Q: The target is a bacterial DUF1840 domain-containing protein: MLVTFKTDSYADITMFGEDALTMLKMMGHSETVPGAILAADVPQALHWLTTALNIQKEISPPVENKDEDTNEPVVSMINRGLPLIELLTAAAKAGCNVMWE

The starting design is a 64-residue minibinder: MRFFLIFKFGNYVLKKIDDNGRETLLPLPAKTLKEAKIQFIKYARELGPDKKDVELYQGLYYEN

Predicted complex (target, then binder):
Amino acid sequence: MLVTFKTDSYADITMFGEDALTMLKMMGHSETVPGAILAADVPQALHWLTTALNIQKEISPPVENKDEDTNEPVVSMINRGLPLIELLTAAAKAGCNVMWE
Amino acid sequence: MRFFLIFKFGNYVLKKIDDNGRETLLPLPAKTLKEAKIQFIKYARELGPDKKDVELYQGLYYEN
């Protein structure tokens, strides 16, 4: 299932529904589709998403040795979250609402 | 409408540009270019309109 995040200040970001719900949870929002956050709330959502993804990164072993299976899900989640982080950053800078559907 | 297979954010990404120039990015879960091309066609058909003016650019384009 696909979910698309939209704001006036960035390209649309489409992601798989499972990833989208995880991102919404990390943003501190209910896991509901469709939904929206007001421009005033975007900086906090961006902060929480970035913090949650960085915490997962720091929990991962610092060595990239034989434990890549343990690290790969965290690295993959961070990579899949980067486009949404850029969308939220642009929206916060421009003072735009964000919606998804 | 045009669809591009690109590599960005450390991922293979489907990039859609509609006739108004609006961009949509879909990070693909593919780990290889072969998988990415298959997924690109699949999702371009799901995201594209029923119109016949859809162009698919399957050559890998690097951005960022």

How does it sit?

A: Its third strand pairs with the target, binder E23 and L25 making backbone hydrogen bonds to target D12 and, for L25, T14. Binder F9 rests on target L82, P83 and E86, and binder P29 and Y43 on target F16. Salt bridges join binder R22 to target D12, and binder K31 to target E72. All structures and binding outcomes here are computed, not measured.

Q: What happens to binding in the binder mutant F9→W?

A: It is predicted to rise. This loop position keeps its packing on target L82, P83 and E86 and adds a hydrogen bond to E86. Tryptophan's ring NH, which phenylalanine lacks, plausibly explains the gain. This mutant becomes the parent sequence, the basis for further changes.

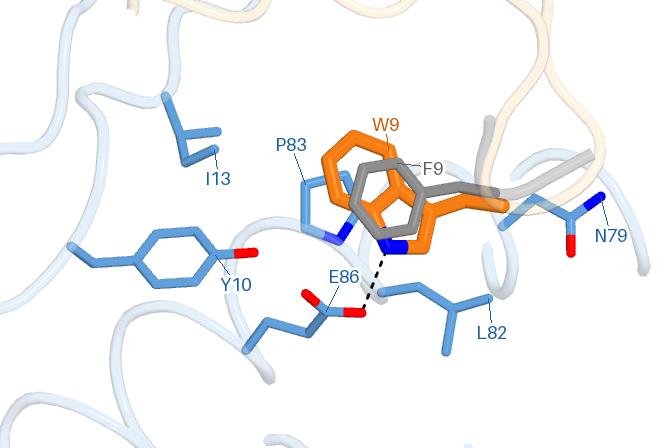
F9→W near target L82, P83 and E86, with the old side chain gray, the new one orange and target residues blue. Only one of the repeated predictions is pictured each time, with dashes for its possible hydrogen bonds; the text follows the consensus of the predictions, so the two can differ.

Q: Is the mutant with E23→S and P27→Y a stronger binder?

A: No, it is predicted to be weaker, so the parent stays. Binder S23 keeps the backbone bond to target D12, while position 27 trades target P83 for R80. Losing the proline's fit may matter, but neither change is tested alone.

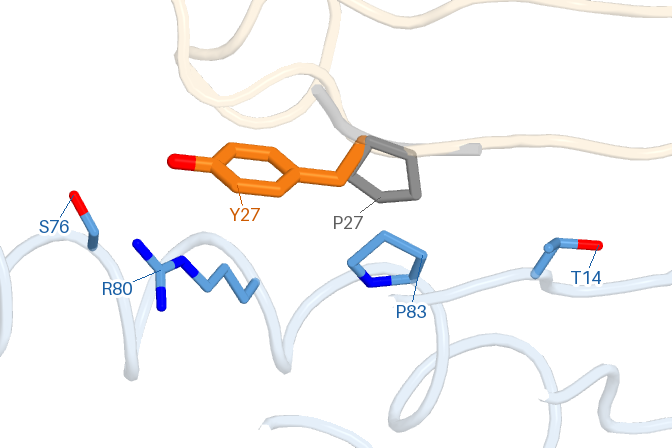
P27→Y near target R80 and P83.

Q: Would K31→S with E46→L be preferred over the parent sequence?

A: No, neither sequence is predicted to bind better, and the parent stays. The binder's loop loses its salt bridge to target E72, and its helix loses a faint contact with target L2. Both seem dispensable.

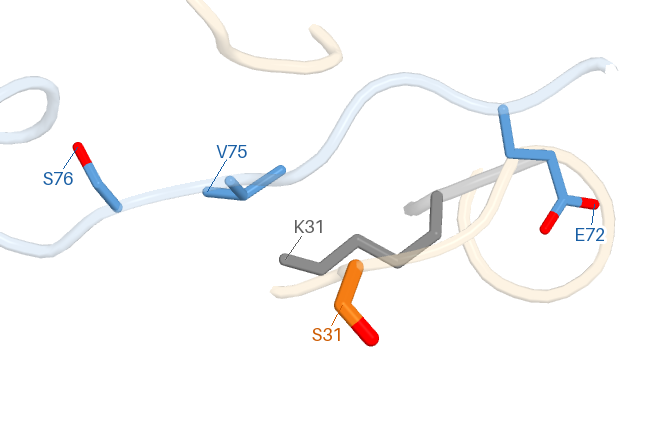
K31→S near target E72 and V75.

Q: Would I regret ordering Y43→M?

A: Not really; predicted binding is about the same, though the change isn't kept. From the binder's helix, methionine still covers target F16 and also reaches L2, so a ring seems unnecessary here.

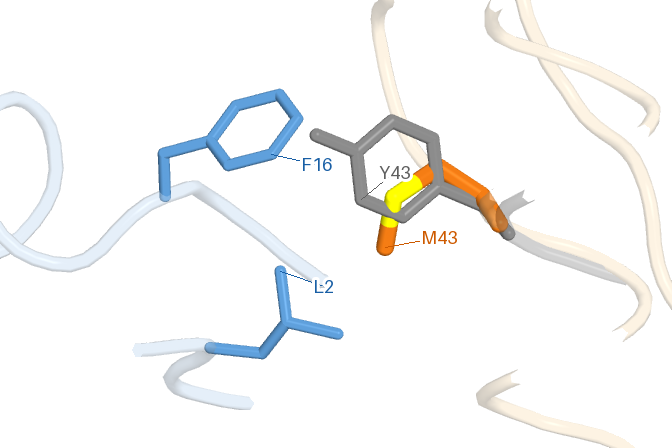
Y43→M beside target L2 and F16.

Q: Is T24→I with Y43→R bad news for binding?

A: Yes, predicted binding suffers badly. In the parent, T24 lies against target D12 and Y43 against target F16. The mutant cannot be placed reliably on the target, so its contacts offer no explanation.

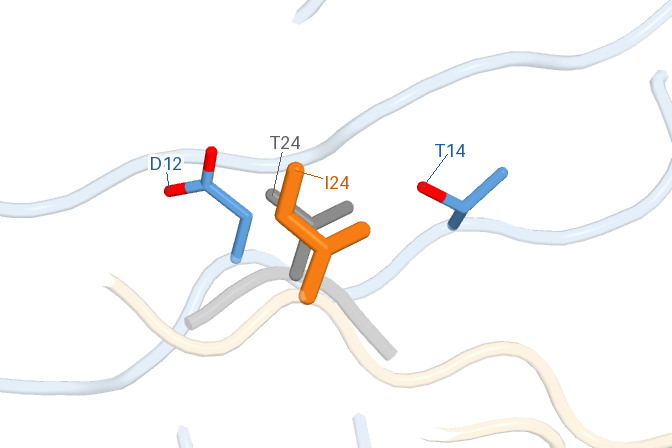
T24→I near target D12 and T14.

Q: What happens to binding with K8→P and E23→Q?

A: It is predicted to fall sharply, leaving no trustworthy bound arrangement. Parent K8 only grazes target E86, and parent E23 bonds to target D12 through its backbone. Proline may disrupt the binder's first strand, though the changes can't be separated.

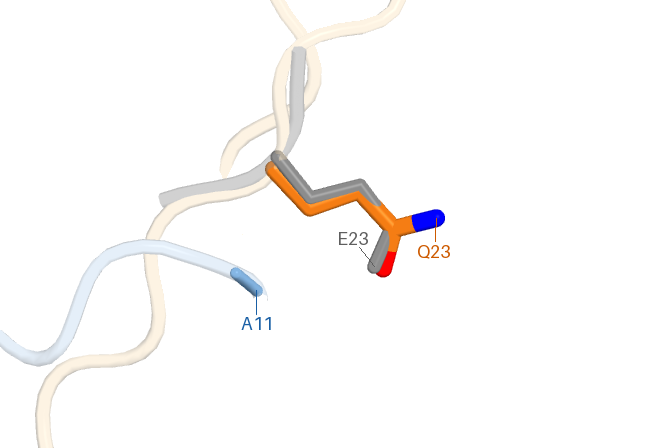
E23→Q beside target A11.

Q: Do N11→Q and L47→V make a stronger binder?

A: No, it is expected to bind about as well, and the parent stays. The longer amide at binder position 11 still bonds to the backbone of target N79, and position 47 still just brushes target L2.

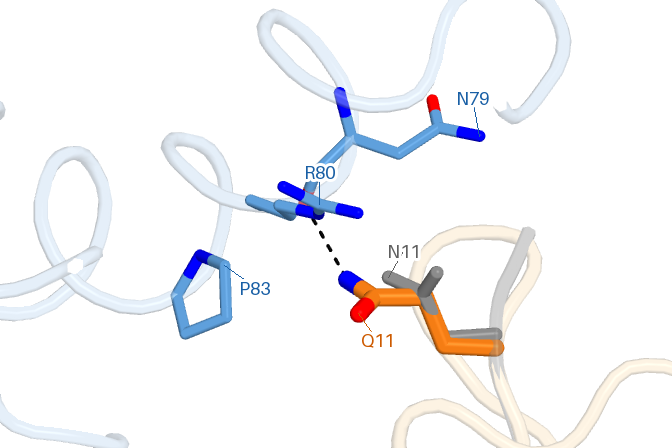
N11→Q near target N79, R80 and P83.

Q: Would Y43→I be preferred over the parent sequence?

A: No, the predictions are about level, so it isn't adopted. Isoleucine hardly reaches target F16, while binder L26 gains packing on target L2, which may compensate.

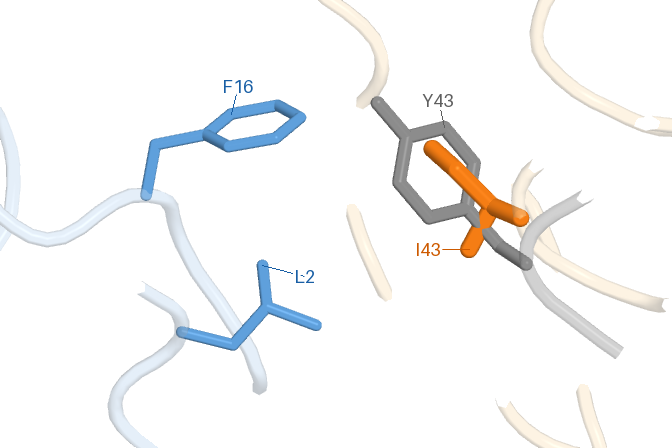
Y43→I beside target L2 and F16.

Q: Would I regret ordering E23→P with P29→E?

A: Probably; predicted binding gets worse. Binder P23 keeps the backbone bond to target D12 and adds packing on A11. Binder E29 still meets target F16 but brings a negative charge near target D19. That repulsion could contribute, as could a proline in the pairing strand.

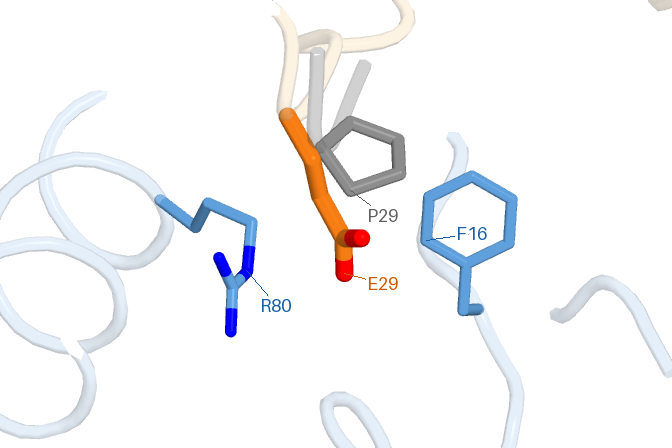
P29→E near target F16 and R80.

Q: Is W9→Y with R22→K bad news?

A: Yes, modelled binding suffers. Binder Y9 keeps the packing but hydrogen-bonds to target Y10 instead of E86. Binder K22 retains the salt bridge to target D12 but loses arginine's bonds to the backbone of target T7 and Y10, which probably need arginine's branched tip. Either loss could be responsible.

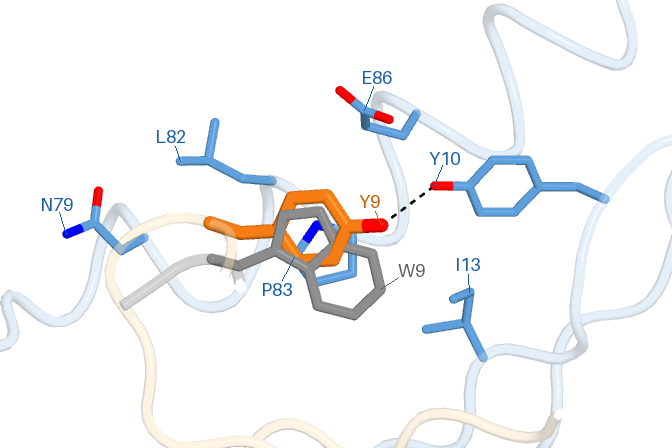
W9→Y among target Y10, L82, P83 and E86.

Q: What happens to binding with E23→I and L25→D?

A: It is expected to go down. The strand pairing survives and binder I23 gains contact with target A11, but position 25 stops covering target A11 and I13. A short, charged aspartate probably suits that nonpolar patch poorly.

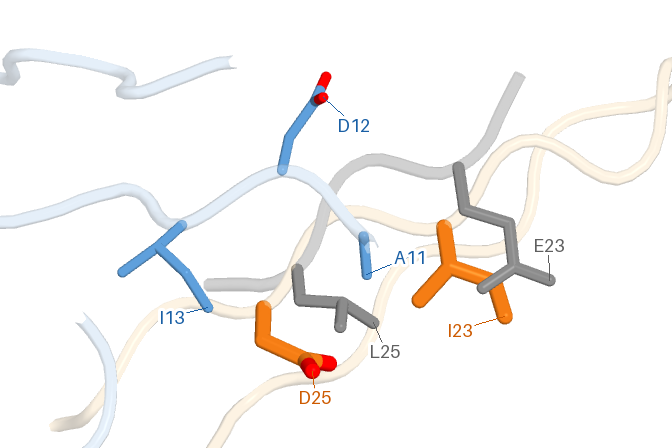
L25→D and E23→I beside target A11, D12 and I13.

Q: Is the mutant with T24→R and Y43→I a stronger binder?

A: No, it is predicted to be weaker. Binder R24 forms a salt bridge with target D12 but sits near the positive target K6, and binder I43 loses target F16. Binder F7 and Y12 gain contacts around target P73. Since Y43→I alone is about neutral, suspicion falls on the arginine or the combination.

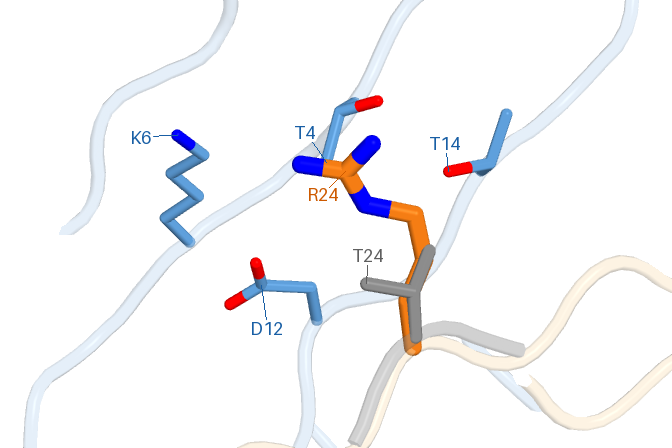
T24→R near target K6, D12 and T14, with the old binder laid onto the new pose.

Q: Would E23→I with L25→Y be preferred over the parent sequence?

A: Yes, it is predicted to bind better, and it becomes the parent. Binder I23 rests on target A11, and binder Y25 on target A11 and I13, with the pairing intact. Elsewhere, binder F7 and Y12 pack against target P73, and Y12 bonds to its backbone. I23 also appears in the aspartate mutant, so tyrosine evidently suits position 25 better than aspartate, but the gain over the parent belongs to the pair.

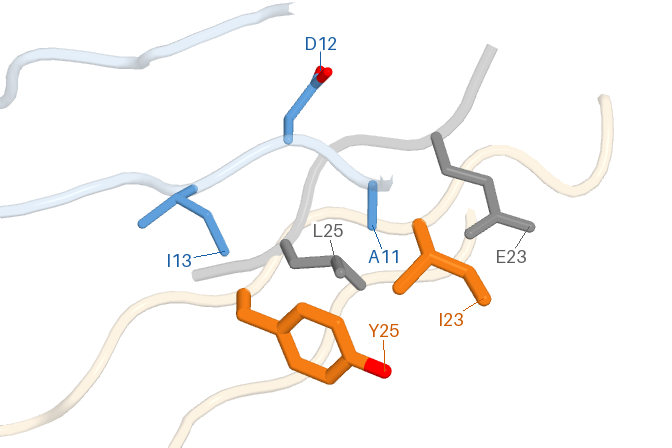
L25→Y and E23→I beside target A11, D12 and I13.

Q: Would I regret ordering L26→N with Y43→D?

A: Probably; predicted binding gets far worse. Binder N26 keeps target T14 but lets go of F16, and binder D43 leaves the interface. Both changes withdraw nonpolar cover from target F16, a likely reason for the drop.

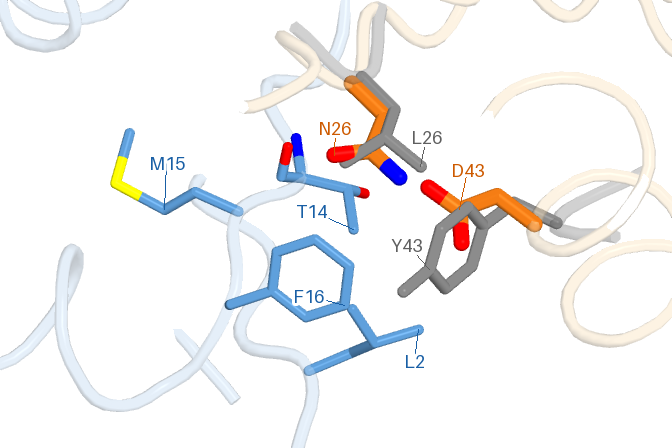
L26→N and Y43→D around target T14 and F16.

Q: Is I23→P with A30→P bad news?

A: Yes, computed binding suffers greatly. Binder position 23 keeps its contacts, and position 30 loses only a light touch on target V75. Binder F7 and Y12, however, leave target P73, while binder N11 and K31 gain packing on target N79 and E72. The rigid prolines may shift how the binder sits.

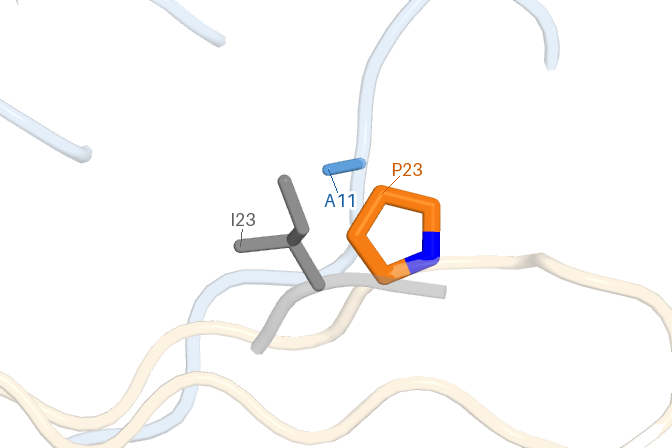
I23→P beside target A11.

Q: What happens to binding with Y25→W?

A: It is predicted to drop. Tryptophan keeps the strand pairing and target I13 but loses target A11, and binder F7 and Y12 again leave target P73. The larger ring seems to fit less well.

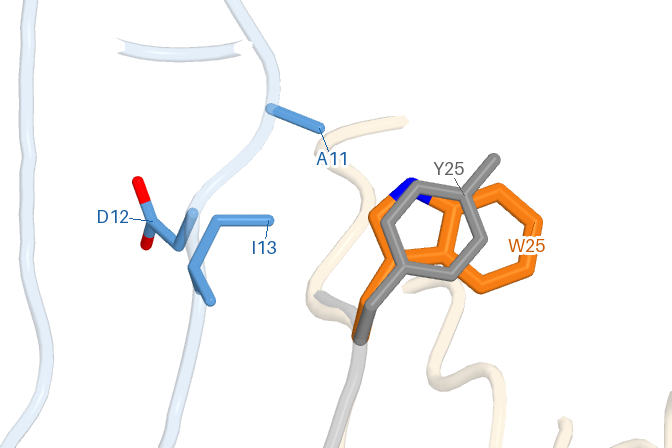
Y25→W beside target A11, D12 and I13.

Q: Do P29→Y and P49→K make a stronger binder?

A: Yes, stronger by prediction, and both enter the parent sequence. Binder Y29 keeps target F16, extends to target D19 and R80, and hydrogen-bonds to D19. The backbones of binder P27 and L28 now bond to target R80, although binder Y12 loses its bond to target P73. Position 49 makes no lasting contact before or after, so tyrosine is the likelier cause, though it isn't tested alone.

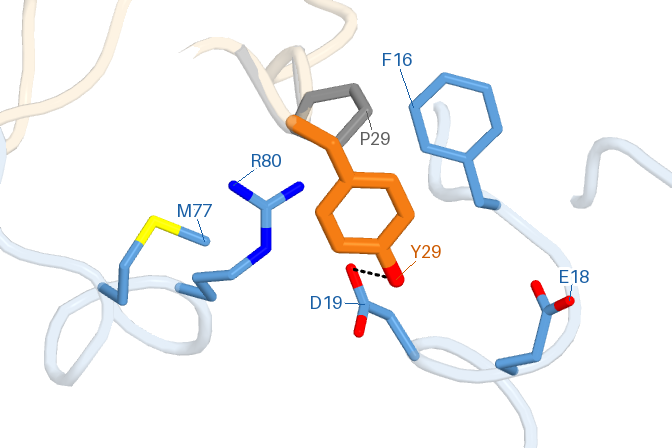
P29→Y among target F16, D19 and R80.

Q: Would L28→Q be preferred over the parent sequence?

A: No, the parent is predicted to bind far better. Binder positions 27 and 28 lose their backbone bonds to target R80, and binder L26 and Y29 come off target F16. Leucine's side chain may hold this loop in shape for its neighbours.

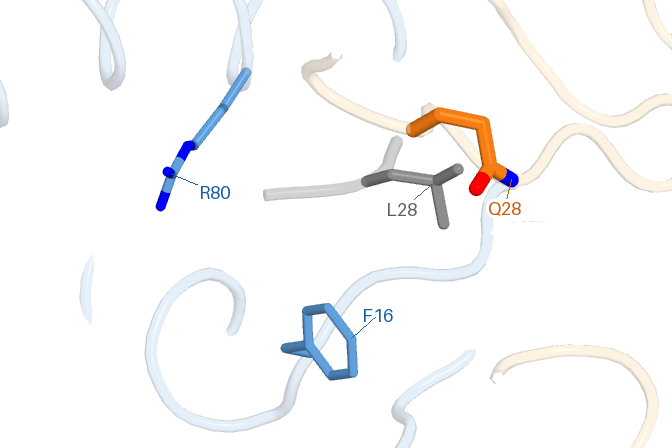
L28→Q near target F16 and R80.

Q: Which design comes out best?

A: The one carrying F9→W, E23→I, L25→Y, P29→Y and P49→K: MRFFLIFKWGNYVLKKIDDNGRITYLPLYAKTLKEAKIQFIKYARELGKDKKDVELYQGLYYEN

It is predicted to bind far better than the start, with a confidently modelled interface.

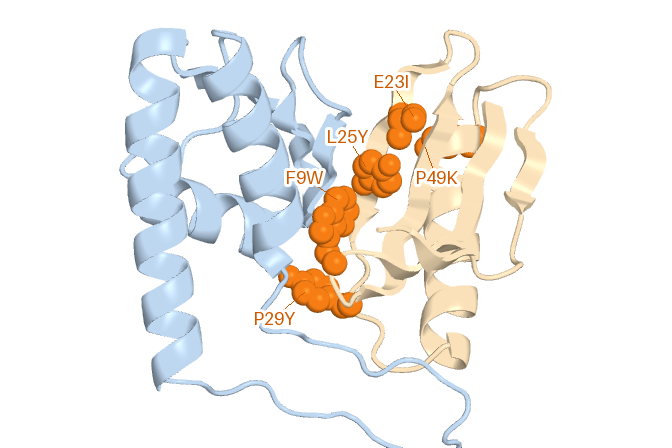
The final complex, with the target pale blue, the binder pale orange and side chains that differ from the start as orange spheres.

Q: What does this target want from a binder?

A: The predictions favor a strand paired with target D12 and T14, with binder I23 and Y25 covering the nonpolar patch at target A11 and I13. They favor tryptophan at binder position 9, packing on the target's helix and bonding to its E86. Around target F16, D19 and R80, the preferred arrangement has leucines at binder positions 26 and 28 and tyrosine at 29. Binder R22 seems worth keeping for target D12 and the nearby backbone, while binder position 43 accepts tyrosine, methionine or isoleucine.

On the binder, the predictions disfavor tryptophan or aspartate at 25 and glutamine at 28. Less certainly, since the changes come in pairs, they argue against small polar or charged residues around target F16, like charges near target D19 or K6, and new prolines in the binder's strands.